Our target is a bacterial protein, putative nitrogen regulatory protein P-II glnB-like protein 1. The site spans two helices, a loop leaving one of them, and neighboring strands and chain ends.

Here is the target sequence: MKLIRAIVRSEKEPQVLKSLESGGFYAMTKFPVVGRGQQQGIQVGDVSYDTLSKLEFLVVVSDTDLAAVVQCIEEAAYTGHPGDGKIFIQEVLSSHTIRTGAEEHGE

The binder is a nanobody of 117 residues, numbered sequentially rather than by an antibody scheme, and it starts as: EVQLVESGGGLVQPGGSLTLSCAASGFTFSSYAMAWYRQAPGKKRELVAFITTDGRPYYMDSVKGRFTISRDNAKNSVYLQMNSLRAEDTAVYYCAAKNPGSLYPSWGQGTLVTVSS

This is the structural model for those sequences.
Amino acid sequence: MKLIRAIVRSEKEPQVLKSLESGGFYAMTKFPVVGRGQQQGIQVGDVSYDTLSKLEFLVVVSDTDLAAVVQCIEEAAYTGHPGDGKIFIQEVLSSHTIRTGAEEHGE
Amino acid sequence: EVQLVESGGGLVQPGGSLTLSCAASGFTFSSYAMAWYRQAPGKKRELVAFITTDGRPYYMDSVKGRFTISRDNAKNSVYLQMNSLRAEDTAVYYCAAKNPGSLYPSWGQGTLVTVSS
Repeated sequence: MKLIRAIVRSEKEPQVLKSLESGGFYAMTKFPVVGRGQQQGIQVGDVSYDTLSKLEFLVVVSDTDLAAVVQCIEEAAYTGHPGDGKIFIQEVLSSHTIRTGAEEHGE
Repeated sequence: EVQLVESGGGLVQPGGSLTLSCAASGFTFSSYAMAWYRQAPGKKRELVAFITTDGRPYYMDSVKGRFTISRDNAKNSVYLQMNSLRAEDTAVYYCAAKNPGSLYPSWGQGTLVTVSS
């Protein structure tokens, strides 16, 4: 069981959501983030920004579906320009469903 | 209740072709992403290809360019066209429906594909 942390351009939210939903990967959490990549920020008019607003998606997936979900997110978020974001993958040892007390364990 | 019935497996020579079919019932087929998985003897089950609710196909690198997944929502069916088959494609192939409320799909019974070198 893996956790996907996908940091993408905020304007790509609809495409990433649609891709995940149409692929059958409904369970996700998203939240706004600010970050500084290797691009050193952005200038808008006379104002220089050290960080850029992005959107982070959290998606828990089975090991067998990991490559599929990464592919869905990459294709939906892609522009080919610096600042497209990054996907981090972490181990999940277990999950606990609050309403039912159900437990799922990795592997 | 979800029911998935695979067909079209068999023995084929390397370089040959097969078409797998999966008939689905017991759910609103057009609302589910569908997939093919395979399991070779002694190995973990692996994703081969999946197709979104709106018909966009995705392929694992090992089959890209050789396999084609498609769906027919009017017939509640999903297909896997397998071309240029190789010995490493020998496996039991499973049709799967991606359950929205679960990490794990609903599975069919599987159909055996044997590629004899």

Every structure and binding outcome here is computed, and none is measured.

We begin in the binder's CDR2 with Phe50Pro, which on its own is predicted to disfavor binding. The phenylalanine rests against target Phe25, Ala68 and Cys72, whereas the proline variant cannot be placed reliably. Proline may distort the local backbone, and we keep the starting design.

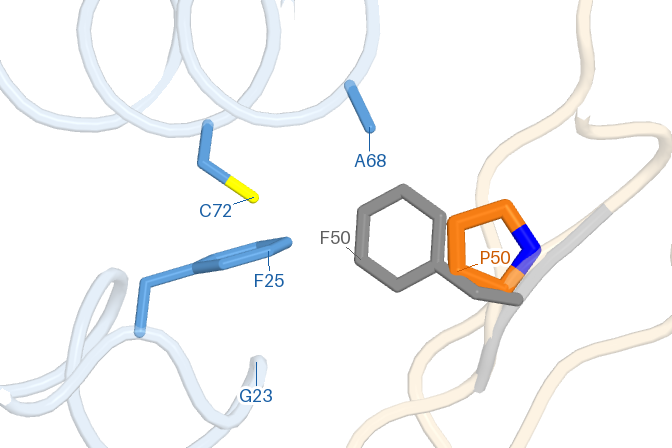
Phe50Pro is overlaid on the earlier pose near target Phe25, Ala68 and Cys72, with the old side chain gray, the new one orange and the target blue. Throughout, dashed lines are the polar contacts of just the one model drawn; the text goes by what most predictions agree on, which may be fewer bonds.

Compared with that starting design, the binder carrying Tyr58Phe in CDR2 shows a large gain in predicted affinity. Without its hydroxyl, the ring keeps target Gln71 and Glu75 but leaves Cys72. In the binder's framework, Tyr37 gains a hydrogen bond to the backbone of target Thr64, and Leu47 reaches target Ala67. The benefit may come from this resettling, and we carry Phe58 forward.

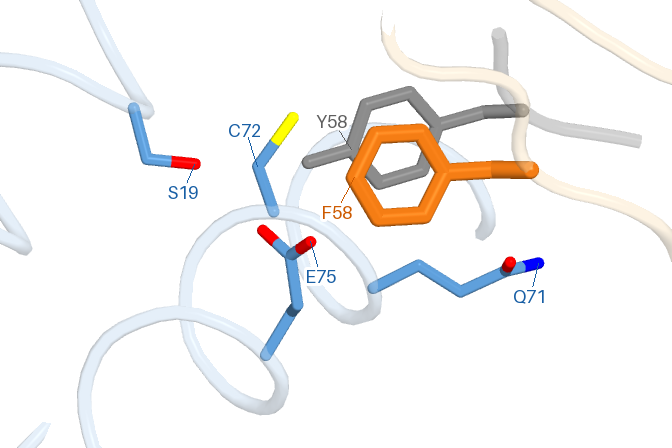
Tyr58Phe is shown with target Gln71, Cys72 and Glu75.

The next step combines Asp54Tyr and Phe58Trp in CDR2 with Leu103Glu in CDR3, and predicted binding is weaker. The binder shifts, its Tyr54 meeting target Ser22 and its Trp58 hydrogen bonding to target Gln71. Position 103 gives up target Met1, Val60, Val61 and Ser62 and puts a negative charge near target Glu104. That repulsion is a plausible cost, but we cannot separate the three edits, and none is kept.

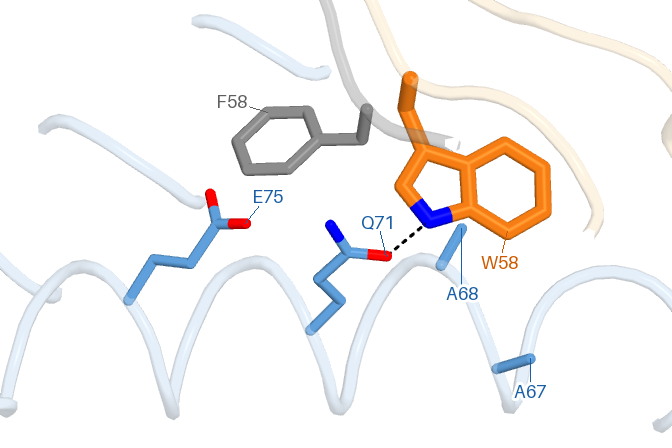
Phe58Trp is shown with target Ala67, Ala68 and Gln71.

Checked in silico, Tyr59Thr in CDR2 looks like a major downgrade. Either side chain only grazes target Gln71, so local contacts do not explain it. Elsewhere, binder Tyr37, Lys98 and Trp107 lose contacts with target Thr64 or Asp65, suggesting that the tyrosine supports the interface indirectly.

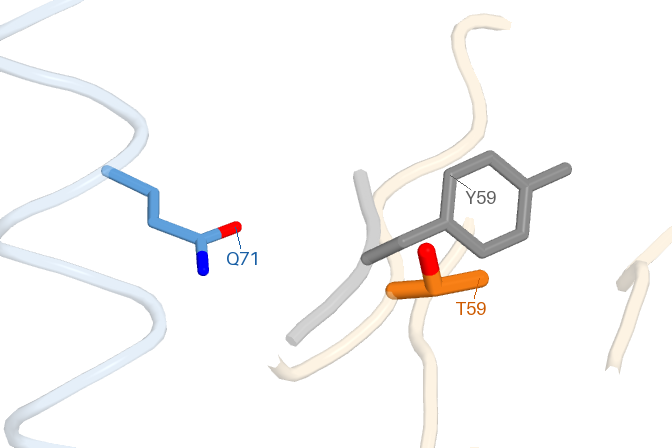
Tyr59Thr appears beside target Gln71.

When Lys98Ser in CDR3 is modeled, the complex is strongly destabilized. The lysine lies against target Gly24 and forms a salt bridge with target Asp65; with serine, no dependable binding arrangement emerges. A short, neutral side chain presumably cannot replace that charge pair.

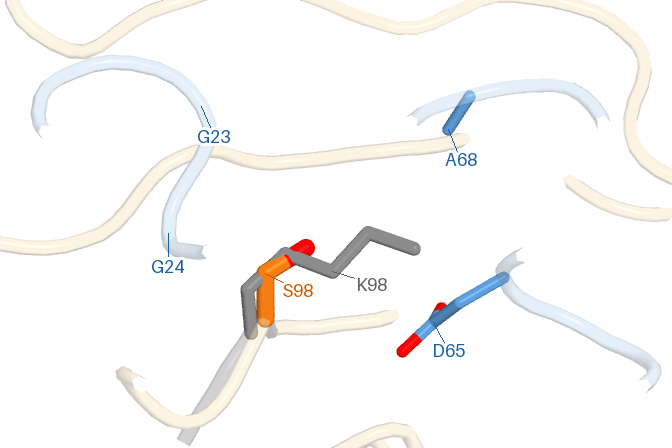
Lys98Ser is overlaid on the earlier pose near target Gly24 and Asp65.

Together, Asp54Ser, Arg56Lys and Phe58Tyr in CDR2 leave us with a binder predicted to be about equally good. Position 54 still only brushes target Ser22. Lysine keeps arginine's salt bridge to target Glu75 but loses its hydrogen bond to target Ser22, while tyrosine adds one to that glutamate. Gains and losses may cancel, so the best design so far still carries only Tyr58Phe.

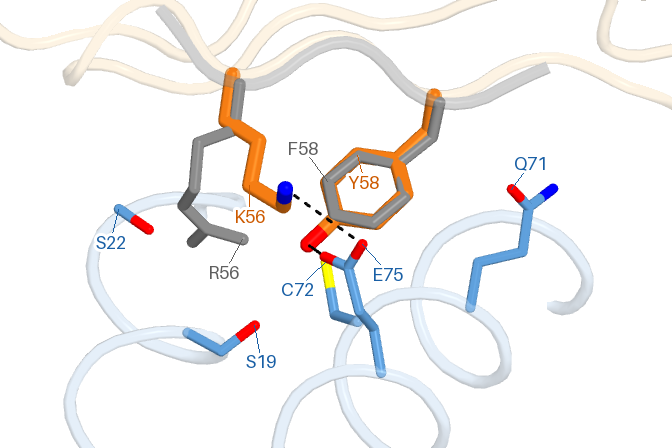
Phe58Tyr and Arg56Lys are shown with target Ser22, Gln71, Cys72 and Glu75.

Taken alone, Pro100Asn in CDR3 is predicted to disfavor binding heavily. The proline hardly reaches target Tyr26, yet the variant has no clear placement. Direct contact explains little here; perhaps proline's rigidity holds the loop in shape.

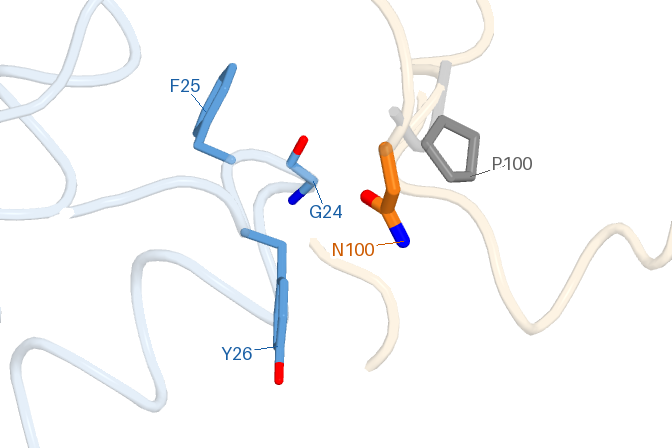
Pro100Asn appears near target Gly24, Phe25 and Tyr26.

Against the best design so far, the binder carrying Phe50Ser shows a gain in predicted affinity. The ring sat on target Ala68, Gln71 and Cys72, while serine hydrogen bonds to the backbone of target Ser22 and Gly23. The binder repositions, losing some framework contacts, and its Arg56 now forms a salt bridge with target Glu21. A small hydroxyl-bearing side chain seems to suit the exposed backbone at this helix end, and we keep Ser50.

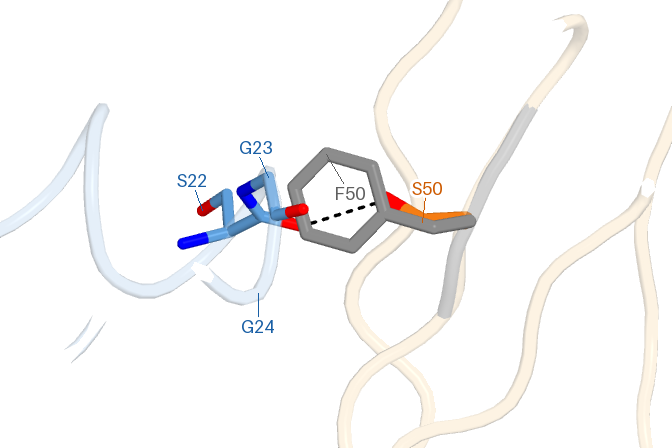
Phe50Ser is shown near target Ser22, Gly23 and Gly24, with the old binder overlaid on the new pose.

After Ala33Ile in CDR1, computed binding is weaker. Alanine just skims target Tyr26, whereas isoleucine presses on target Gly24, and binder Arg56 loses contact with target Lys18. The branched side chain may be too bulky beside this loop.

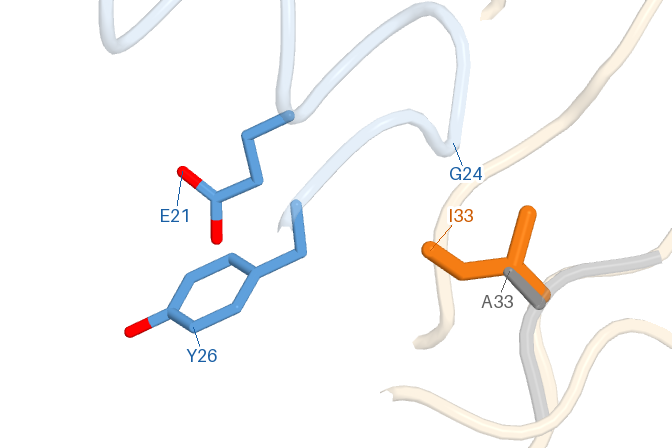
Ala33Ile is shown with target Glu21, Gly24 and Tyr26.

We check Pro100Trp in silico, and it looks like a downgrade. The proline now has no consistent partner, while tryptophan lies against target Tyr26 and binder Thr52 picks up target Glu21. Added contact is evidently not enough, which again suggests that proline matters for the shape of CDR3.

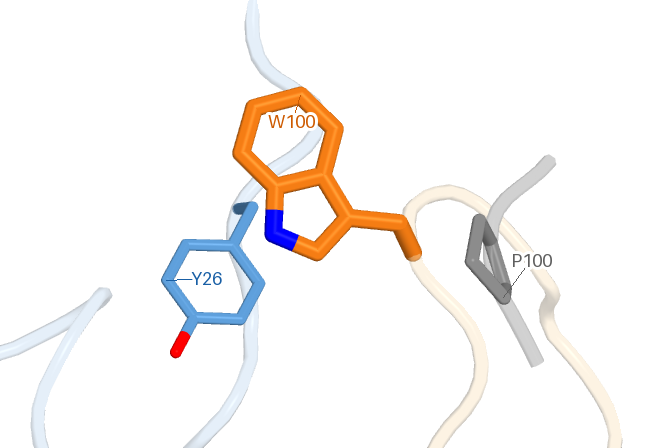
Pro100Trp appears beside target Tyr26.

When Ser102Asp in CDR3 is modeled, the stability of the complex is essentially unaffected. Serine's hydrogen bond to target Glu104 disappears, and aspartate finds no lasting partner. That bond seems dispensable, or is offset as binder Lys98 meets target Gly24. We stay with serine.

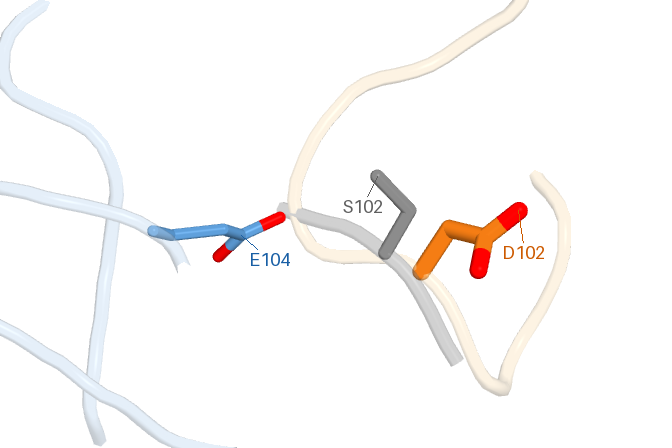
Ser102Asp appears beside target Glu104.

Phe58Ile leaves the nanobody a much weaker binder in the prediction. By this step the ring spans target Ser22, Gly23, Gln71 and Cys72, bridging both helices, and the isoleucine variant finds no convincing fit. Being hydrophobic appears insufficient; the broad, flat ring probably matters.

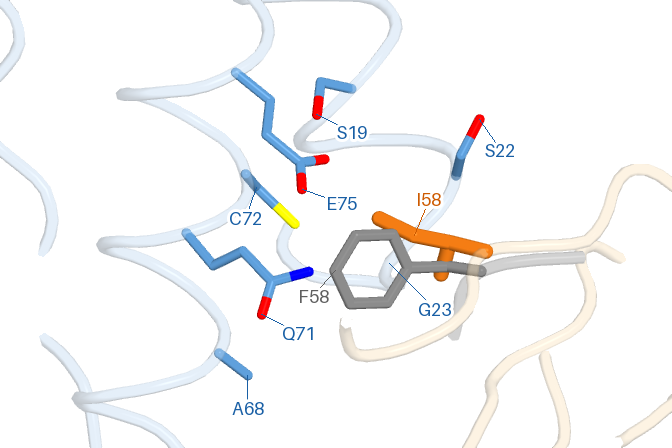
Phe58Ile is shown with target Ser22, Gly23, Gln71 and Cys72.

Taken together, Thr52Asn and Arg56Asp in CDR2 and Leu103Val in CDR3 are predicted to favor binding. Asparagine keeps threonine's contact with target Ser22 and adds a hydrogen bond to the backbone of target Glu21. Position 56 reverses charge, switching its salt bridge from target Glu21 to target Lys18. Valine retains the hydrophobic patch of target Met1, Val60 and Val61, and its backbone bonds to target Glu104. Binder Thr53 and Tyr104 also gain hydrogen bonds, to target Tyr26 and His105 respectively. This step cannot apportion the credit, and all three edits go forward.

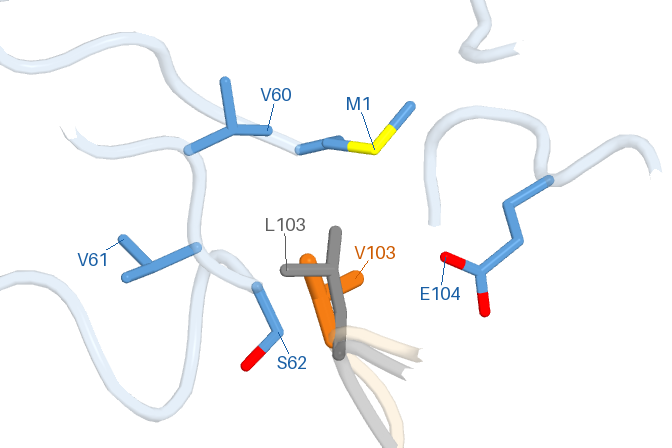
Leu103Val is shown with target Met1, Val60, Val61, Ser62 and Glu104.

Relative to that design, the binder carrying Ser50Phe shows a loss of predicted affinity. The restored ring covers target Ser22 through Gly24 but cannot make serine's hydrogen bond to the backbone of target Gly23. Binder Asn52 and Thr53 each lose a hydrogen bond too, as though the bulk pushes CDR2 away.

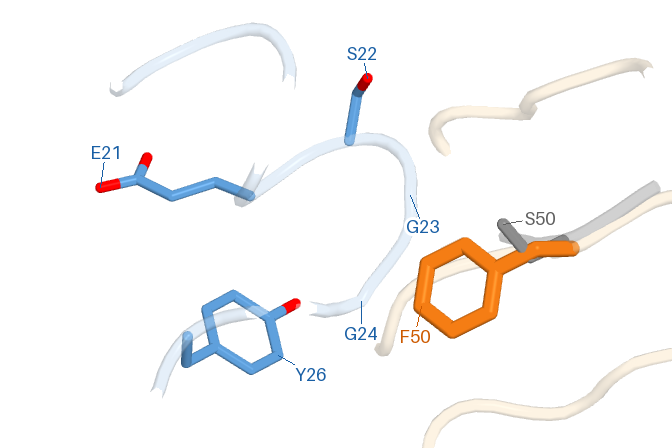
Ser50Phe is shown with target Ser22, Gly23 and Gly24.

After Asp56Arg, binding is expected to be far weaker. Aspartate pairs with target Lys18 and touches target Ser22, while the arginine variant cannot be positioned with confidence. Repulsion from that lysine is plausible. Arginine was accommodated earlier, though, so the preference may depend on the accompanying edits at binder positions 52 and 103.

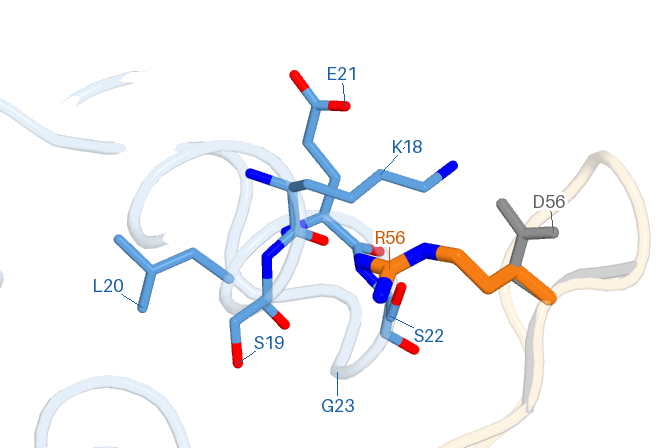
Asp56Arg is overlaid on the earlier pose near target Lys18, Glu21 and Ser22.

Checked in silico, Val103Met looks like a wash. Methionine keeps target Met1, Val61 and Ser62, but loses target Val60 and the backbone bond to target Glu104. Binder Thr53 and Tyr104 lose hydrogen bonds as well, so the contacts do not readily explain the tie. Valine stays.

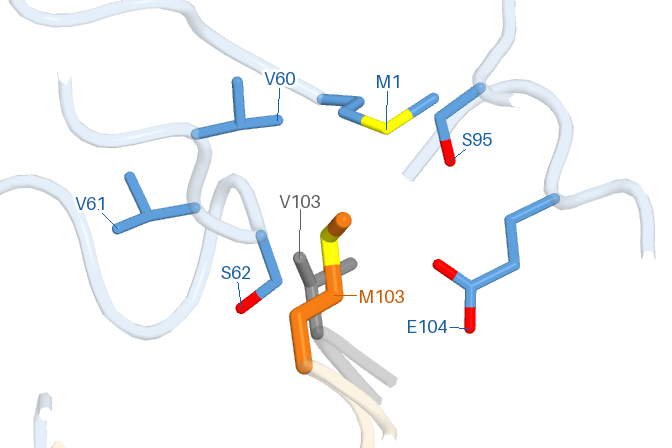
Val103Met is shown with target Met1, Val60, Val61 and Ser62.

The best design overall therefore carries Phe50Ser, Thr52Asn, Arg56Asp, Tyr58Phe and Leu103Val. It is predicted to bind far better than the start, with moderate confidence in the modeled interface.

Its sequence is: EVQLVESGGGLVQPGGSLTLSCAASGFTFSSYAMAWYRQAPGKKRELVASINTDGDPFYMDSVKGRFTISRDNAKNSVYLQMNSLRAEDTAVYYCAAKNPGSVYPSWGQGTLVTVSS

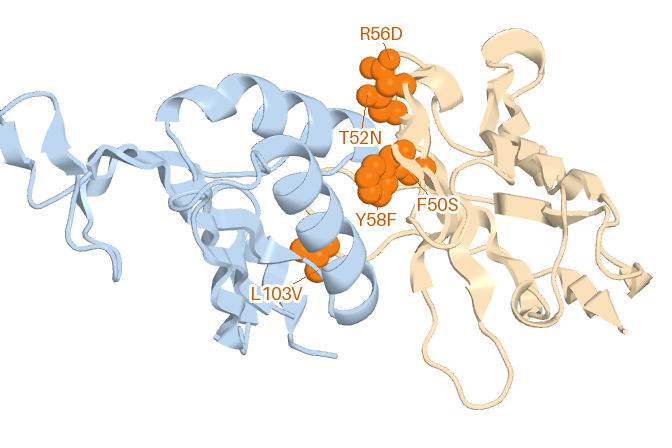
The whole final complex has the target in pale blue, the binder in pale orange and the changed side chains as orange spheres.

So what does this target want? In CDR2, the predictions favor phenylalanine at 58 to bridge the target's helices, and a small hydrogen-bonding serine at 50 against its backbone. They favor aspartate at 56 facing target Lys18, at least alongside binder Asn52 and Val103. In CDR3, they favor lysine at 98 to pair with target Asp65, which the framework's Tyr37 also engages, and a hydrophobic side chain at 103 over target Met1 and Val61.

They argue against bulk at binder positions 33 and 50, proline at 50, isoleucine at 58 and, less certainly, a negative charge at 103. They also favor keeping binder Tyr59 and Pro100, whose replacements fare poorly even though those side chains make little contact with the target.